# Reshaping a minibinder against a phage tail terminator

A methionine stands out from one helix of the target, a tail terminator from an unclassified Caudoviricetes phage. Two helices of a 67-residue minibinder gather around its flexible, nonpolar side chain.

Target sequence: MSNTADIANIIRQQIGAGVFMSLGARNLRHGSIAALPDAEALPSLTFEATILPMTKSGQRASAARTMRVTVGLNASDYYDIAVTYPQRGDRYGLKDPVIHLSLQDVDCEQLARTLLALDYNGEEVLNPRYV

Starting binder: MFEEGYKLYEKFDENNPETVHEFFRHFRFSPGKLIEFFKELAKRDPEKFKKFLKVMIKEIERIESVQ

In silico complex, binder last:
Amino acid sequence: MSNTADIANIIRQQIGAGVFMSLGARNLRHGSIAALPDAEALPSLTFEATILPMTKSGQRASAARTMRVTVGLNASDYYDIAVTYPQRGDRYGLKDPVIHLSLQDVDCEQLARTLLALDYNGEEVLNPRYV
Amino acid sequence: MFEEGYKLYEKFDENNPETVHEFFRHFRFSPGKLIEFFKELAKRDPEKFKKFLKVMIKEIERIESVQ
Repeated sequence: MSNTADIANIIRQQIGAGVFMSLGARNLRHGSIAALPDAEALPSLTFEATILPMTKSGQRASAARTMRVTVGLNASDYYDIAVTYPQRGDRYGLKDPVIHLSLQDVDCEQLARTLLALDYNGEEVLNPRYV
Repeated sequence: MFEEGYKLYEKFDENNPETVHEFFRHFRFSPGKLIEFFKELAKRDPEKFKKFLKVMIKEIERIESVQ
């Protein structure tokens, strides 16, 4: 269990500061985390992201939405990614979280790109000419 | 491309780090263009850009801490 911090730091390094800055990330924590109600706990990096969803017309939403991102190292040495937020009106914390995104077996080489697209509405062309 | 960058820069508030995060979101798929834009900002208004860099560095240091 001392290695959950080591694993989380590897995950942080693979994601990169630019991605965290893009997501407005805060409260980076390590742990053995079951990211979804029925999932097994994995050594993970978790953090809060400030996401400004894009409308289908490409305009930004008027309000940021805080979501919890959990990136866990699975037994196959790939990453499972969960992005969740609490259900509205769940004052006692009894309801399962809303799942914004759940991906399994993400390659470490695709991790940063996957996270950069969390608020992508599907209308932007993501191609090399923007690099 | 830089027209939107200048609109974001007009909104920069050294007391609100989200105004710096917006640049990274805007240029998220174009890091080379972000570097070019930073060079333009440094030429146009070095004192404002110095404040911007100070906030940016503080935010990067904050992100490097995993609890």

Every structure and outcome described here is computed, not measured. Each round modifies the best design so far and is compared with it. Residues belong to the binder unless marked as the target's.

## Round 1: H21F

H21F, in helix 2, scores below the starting design and is dropped. Both rings rest against target M21, the central methionine, and target G24, but only histidine hydrogen-bonds to that methionine's backbone. Losing this bond may be the cost, although H26 gains one to the backbone of target R129.

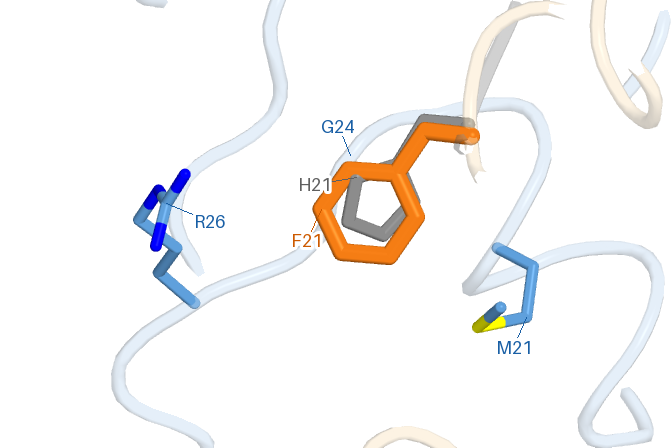
H21F, with the old side chain gray, the new one orange, and target M21, G24 and R26 blue. Dashes in these pictures mark polar contacts in a single prediction; only those that persist from model to model count as bonds in the text.

## Round 2: R62E

R62E, in helix 4, scores about level with the starting design, which stays. A hydrogen bond to the backbone of target A25 disappears, as does I63's contact with target M21. Meanwhile, E59 forms a salt bridge with target R26 and F29 reaches target R113, so gains may offset losses.

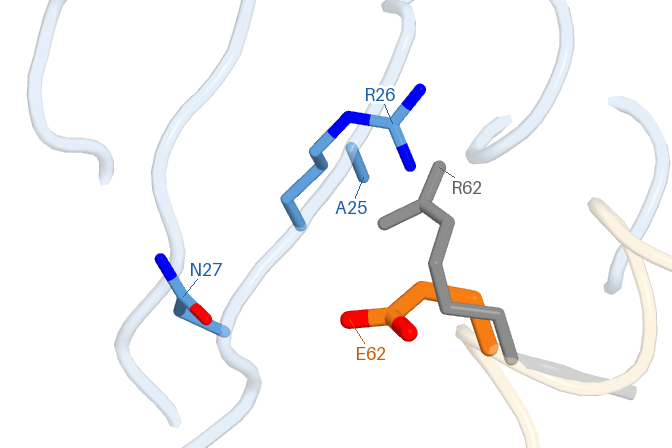
R62E beside target A25, R26 and N27.

## Round 3: R25K, I60L and I63V

Together, R25K, I60L and I63V are expected to help, and all are carried forward. In helix 2, lysine keeps the salt bridge to target D119 and adds hydrogen bonds to the backbone of target S22 and T50. In helix 4, L60 still leans on target M21, while the smaller V63 keeps target F20 and trades target M21 for A17 and L28. The lysine's network is a plausible contributor, but no substitution can be credited separately.

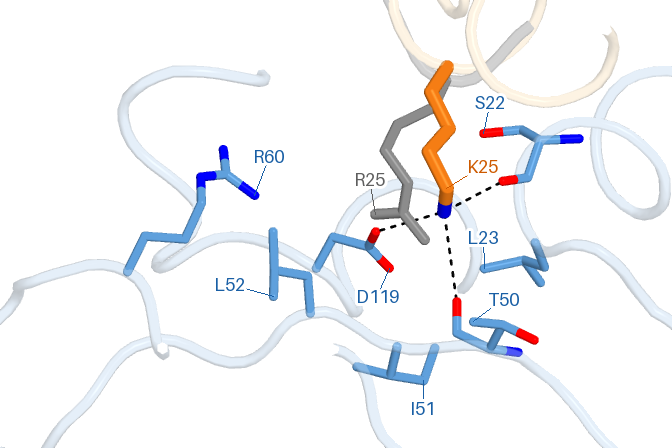
R25K among target residues including S22, T50 and D119.

## Round 4: F24Y

With F24Y, the design is expected to be a much weaker binder. The helix 2 phenylalanine lies against target M21 and S22, whereas the tyrosine variant cannot be placed reliably. Its added hydroxyl may be hard to bury there, and F24 stays.

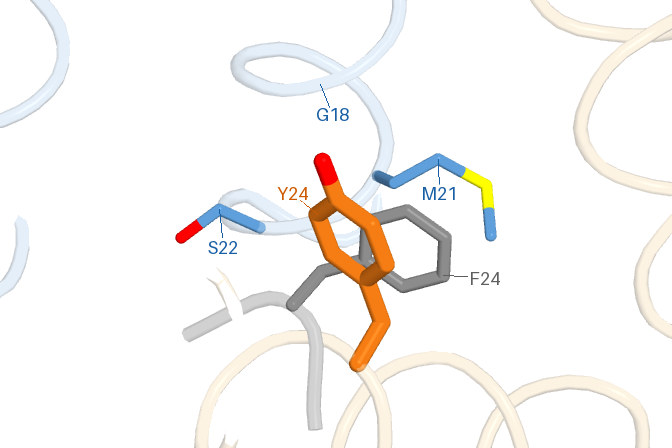
F24Y near target G18, M21 and S22.

## Round 5: R28S, L60I and Q67I

The combination of R28S, L60I and Q67I scores far below the best design so far. In the loop after helix 2, serine retains target L116 and hydrogen-bonds to target S22, but loses arginine's contact with target Y120. I60 still meets target M21. The binder shifts, and its last residue loses a backbone hydrogen bond with target L28. Any of these changes could matter, and none is kept.

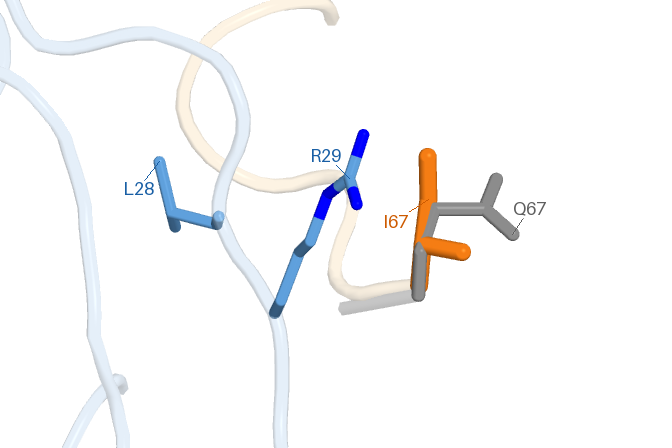
Q67I alongside target L28 and R29.

## Round 6: F29M

F29M is expected to hurt badly and is discarded. The loop phenylalanine covers target L116, and with methionine no dependable binding arrangement emerges. Both side chains are hydrophobic, which suggests that the ring's flat, rigid shape matters.

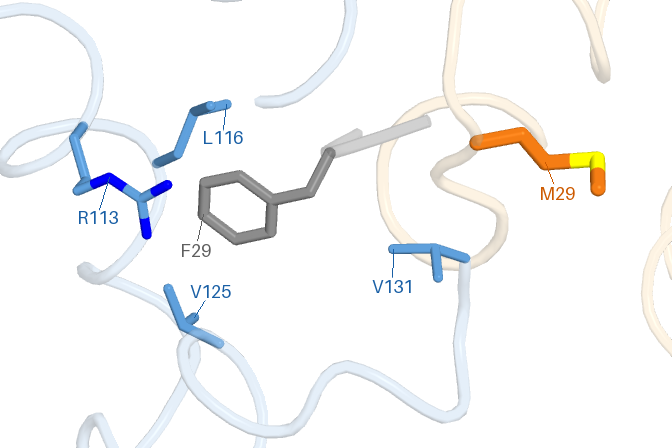
F29M laid onto the earlier design's pose, with target R113, L116, V125 and V131.

## Round 7: E18K, F29G and V66D

A design carrying E18K, F29G and V66D is expected to be a far weaker binder and is set aside. Its placement is uncertain. E18, in helix 2, has no consistent partner to lose, but glycine removes the ring from target L116. Near the binder's C-terminus, aspartate puts a charge where valine nestles among target R12, L28, R29, H30 and L45. Either loss of nonpolar contact could be responsible.

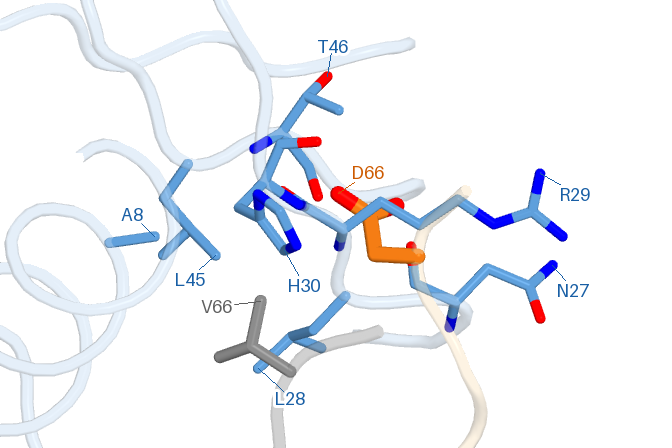
V66D superimposed on the earlier design's pose, near target L28, R29, H30 and L45.

## Round 8: V66A

On its own, V66A scores far below the best design so far, so valine remains. The prediction no longer settles on a convincing complex. Alanine is probably too small for the space around target L28 and L45 that valine's branched side chain fills.

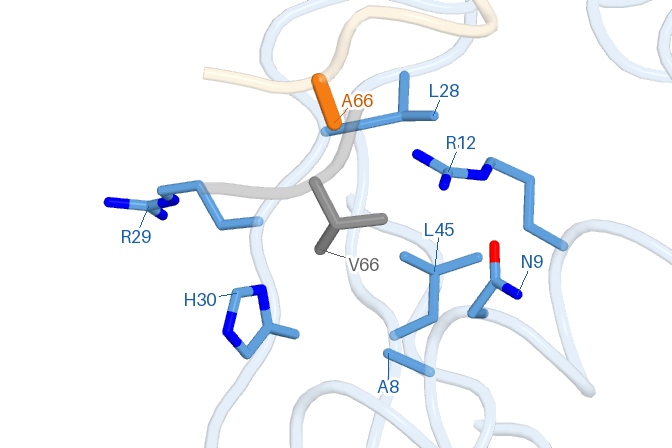
V66A amid target R12, L28, R29, H30 and L45.

## Round 9: E22A, F29Y and S65N

E22A, F29Y and S65N together score above the best design so far and are kept. Y29 preserves an aromatic ring on target L116. A22, in helix 2, only brushes target L126 and Y130, and N65, in the terminal loop, grazes target L28.

Elsewhere, L8 meets target L126, E18 meets target Y130, and R28 hydrogen-bonds to the backbone of target Y120, while H21 loses its bond to target M21. Broader contact with the target's C-terminal stretch may explain the gain, though the individual contributions are unknown.

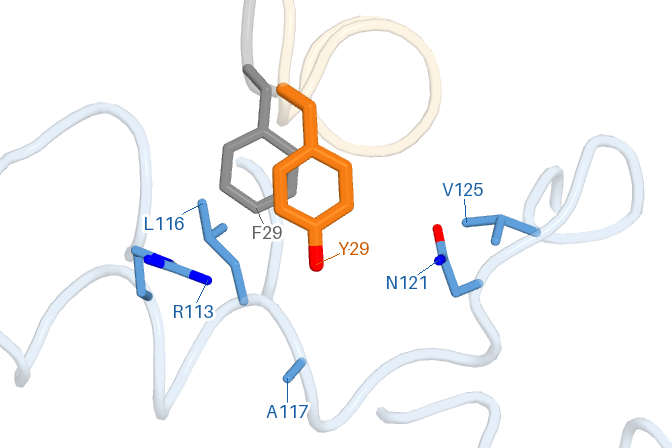
F29Y facing target R113, L116 and A117.

## Round 10: E18L, H26Y and E59T

Combining E18L, H26Y and E59T is expected to hurt severely, and the set is rejected. It removes the glutamate that pairs with target R129 and touches target Y130, along with the helix 4 glutamate lying against target M21. H26, in helix 2, has no regular partner beforehand. Without a trustworthy model of the new complex, the cause stays open.

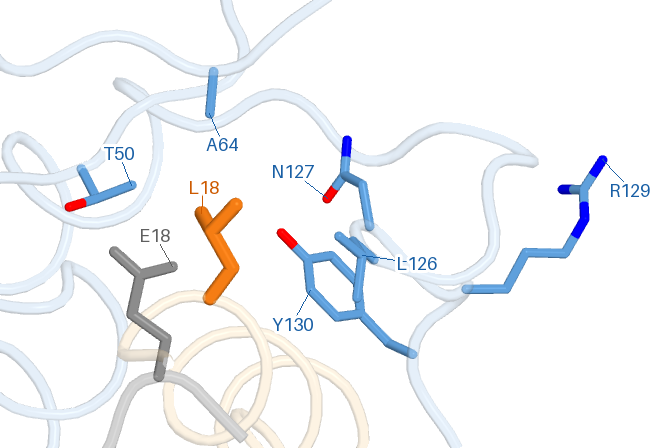
E18L near target T50, R129 and Y130.

## Round 11: F24Y

Tried in the updated binder, F24Y scores far below the best design so far and is dropped. Once more, altering the ring against target M21 and S22 leaves the binder without a reliable position. The repeat points to a local intolerance of the hydroxyl.

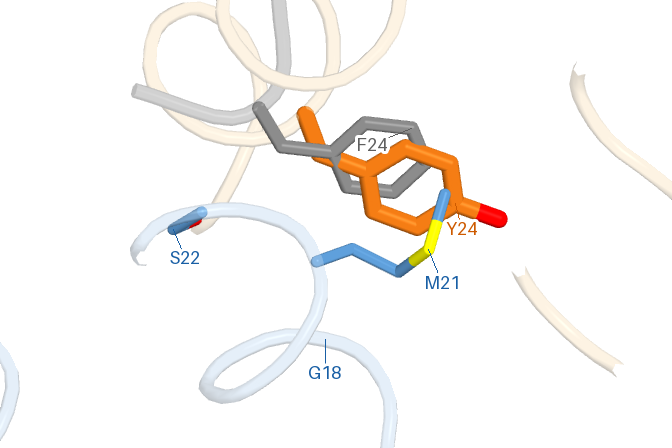
F24Y with target G18, M21 and S22.

## Round 12: R28I

The R28I variant is expected to be a much weaker binder, so arginine stays. Isoleucine touches target G18 and L116, but its side chain cannot hydrogen-bond to the backbone of target Y120. F24 also loses target S22, and K25 its bond to target T50, suggesting that arginine helps seat its neighbours.

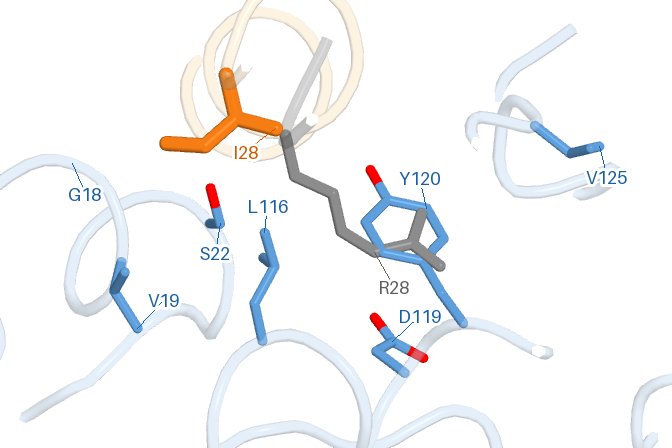
R28I surrounded by target G18, S22, L116 and Y120.

## Round 13: E18K

E18K alone is expected to help and is carried forward. The salt bridge with target R129 and the contact with target Y130 both vanish, leaving lysine just skimming target T50, and V63 loses target A17. These contacts do not explain the improvement. The result does hint that the other substitutions caused the drop in round 7, although the surrounding sequence differs.

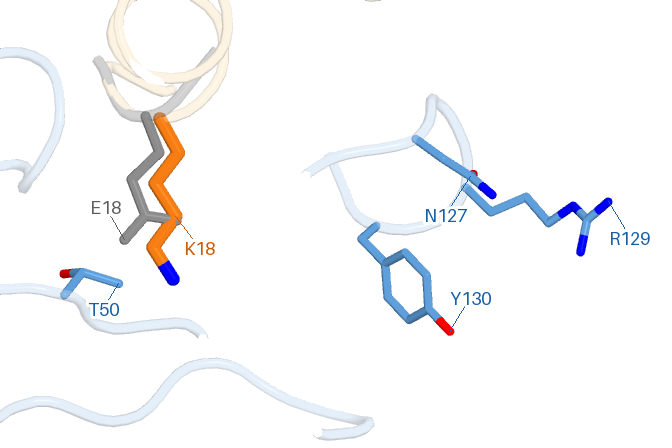
E18K beside target T50, N127, R129 and Y130.

## Round 14: H26Q, L60Q and E64V

With H26Q, L60Q and E64V, the binder scores far below the best design so far, which stands. Q26 gains a hydrogen bond to the backbone of target L126, and position 64, in helix 4, remains marginal to target R12. Q60 still touches target M21, but H21 no longer does. A polar amide may suit the methionine poorly, though L60Q is not tested alone.

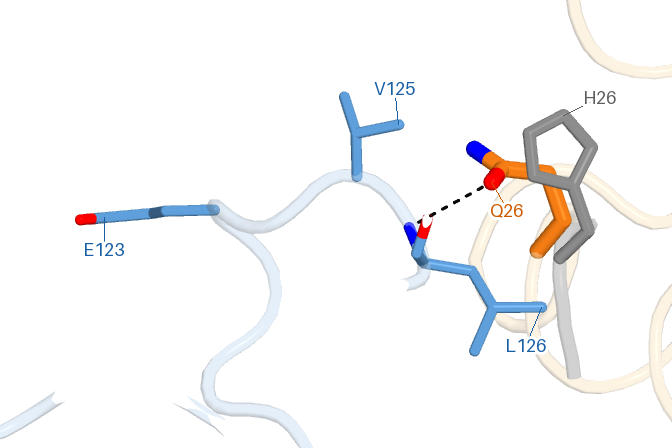
H26Q next to target E123, V125 and L126.

## Round 15: K11L, R28N and V66A

K11L, R28N and V66A are jointly expected to hurt greatly and are not retained. No credible binding mode is found. K11, in helix 1, is peripheral, but R28 engages target L116 and Y120, and V66 sits by target L28 and L45. Given round 8, V66A could be enough to account for the loss.

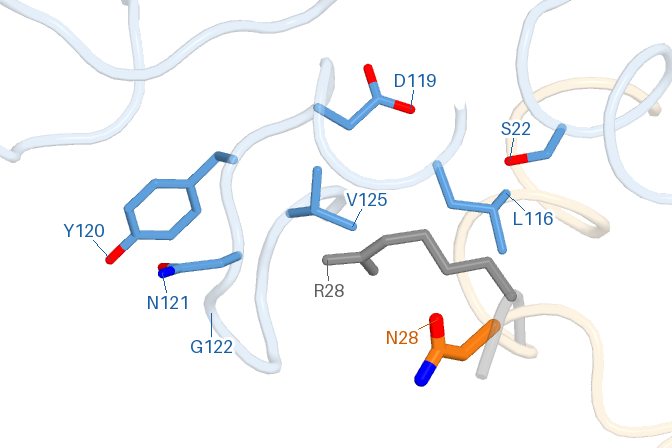
R28N overlaid on the earlier design's pose, with target S22, L116, D119 and Y120.

## Round 16: K11P

K11P scores far below the best design so far and is discarded. Lysine only grazes target P128 and V131, and proline makes no lasting contact, so the interface offers little explanation. Proline lacks the backbone NH that helices rely on and may disturb helix 1.

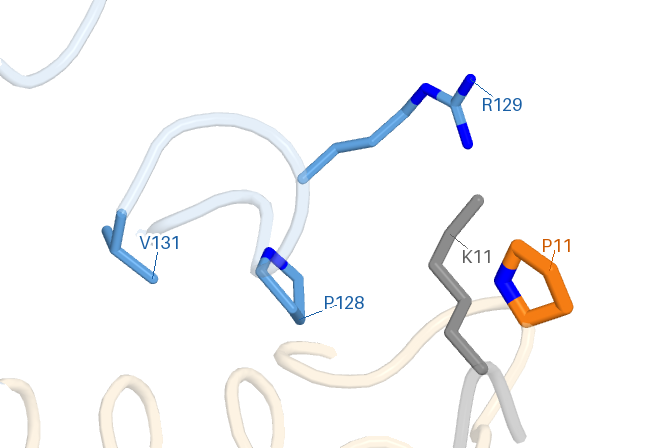
K11P near target P128, R129 and V131.

## Round 17: F24W

F24W is expected to give a weaker binder, so phenylalanine is retained. Tryptophan keeps target M21 and S22 and also reaches target G18, but the larger ring may fit less comfortably. Its penalty is milder than tyrosine's, so size is unlikely to be the whole story.

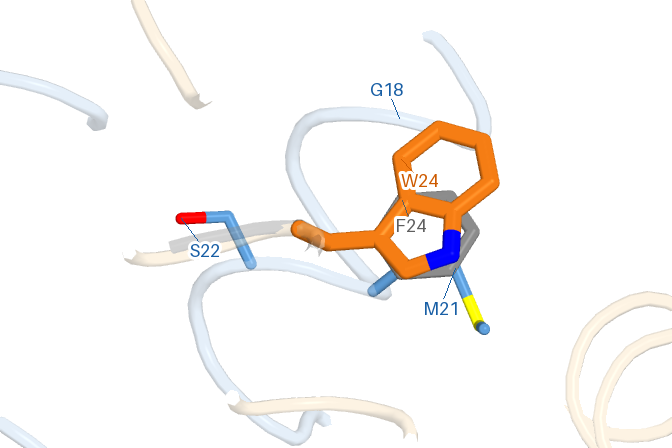
F24W against target G18, M21 and S22.

## Round 18: R28F, E59F and Q67H

The variant with R28F, E59F and Q67H scores far below the best design so far and is rejected. The original residues contact target L116 and Y120, target M21 and target L28, respectively, while their replacements cannot be located with confidence. Losing arginine's hydrogen bond would fit round 12, but the other substitutions may share the blame.

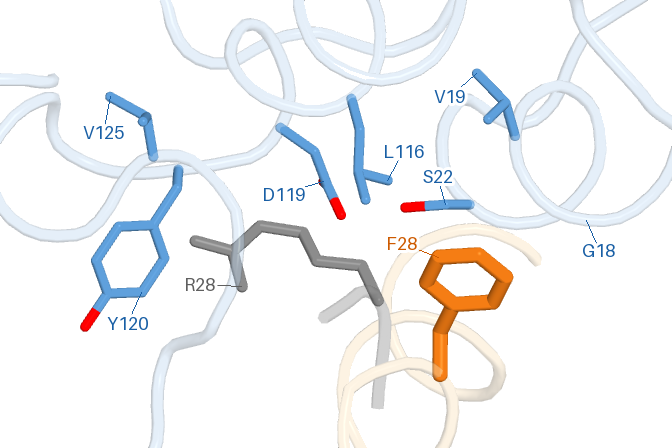
R28F among target G18, S22, L116 and Y120.

## The resulting design

The overall best is the design from round 13, which scores far above the start. It carries E18K, E22A, R25K, F29Y, I60L, I63V and S65N.

Final binder: MFEEGYKLYEKFDENNPKTVHAFFKHFRYSPGKLIEFFKELAKRDPEKFKKFLKVMIKELERVENVQ

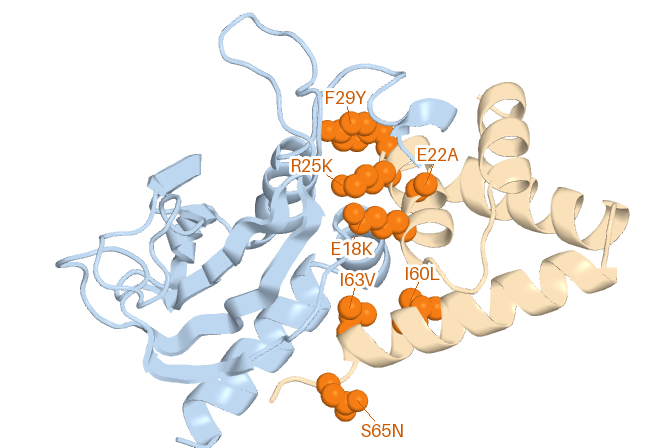
The final complex, with the target pale blue, the binder pale orange, and side chains that differ from the start as orange spheres.

## What this target wants from a binder

The predictions favor enclosing target M21 with the binder's H21, F24, E59 and L60. Histidine is preferred to phenylalanine at 21, and phenylalanine to tyrosine or tryptophan at 24. Leucine at 60 and valine at 63, the latter against target F20, A25 and L28, are supported only as part of a group.

Around target L116, D119 and Y120, the predictions favor two positive side chains and a ring. K25 combines a salt bridge with hydrogen bonds to the target backbone, R28 supplies both packing and a hydrogen bond, and phenylalanine or tyrosine at 29 covers target L116. At the binder's tail, V66 provides branched nonpolar bulk beside target L28 and L45, while Q67 pairs backbone to backbone with target L28. At the edge, lysine is favored over glutamate at 18, for no evident reason.

The predictions argue against a hydroxyl on the ring at 24, replacing R28, a nonaromatic residue at 29, shrinking V66, and proline at 11. Evidence from combined substitutions also cautions against polar side chains at 60 and 66.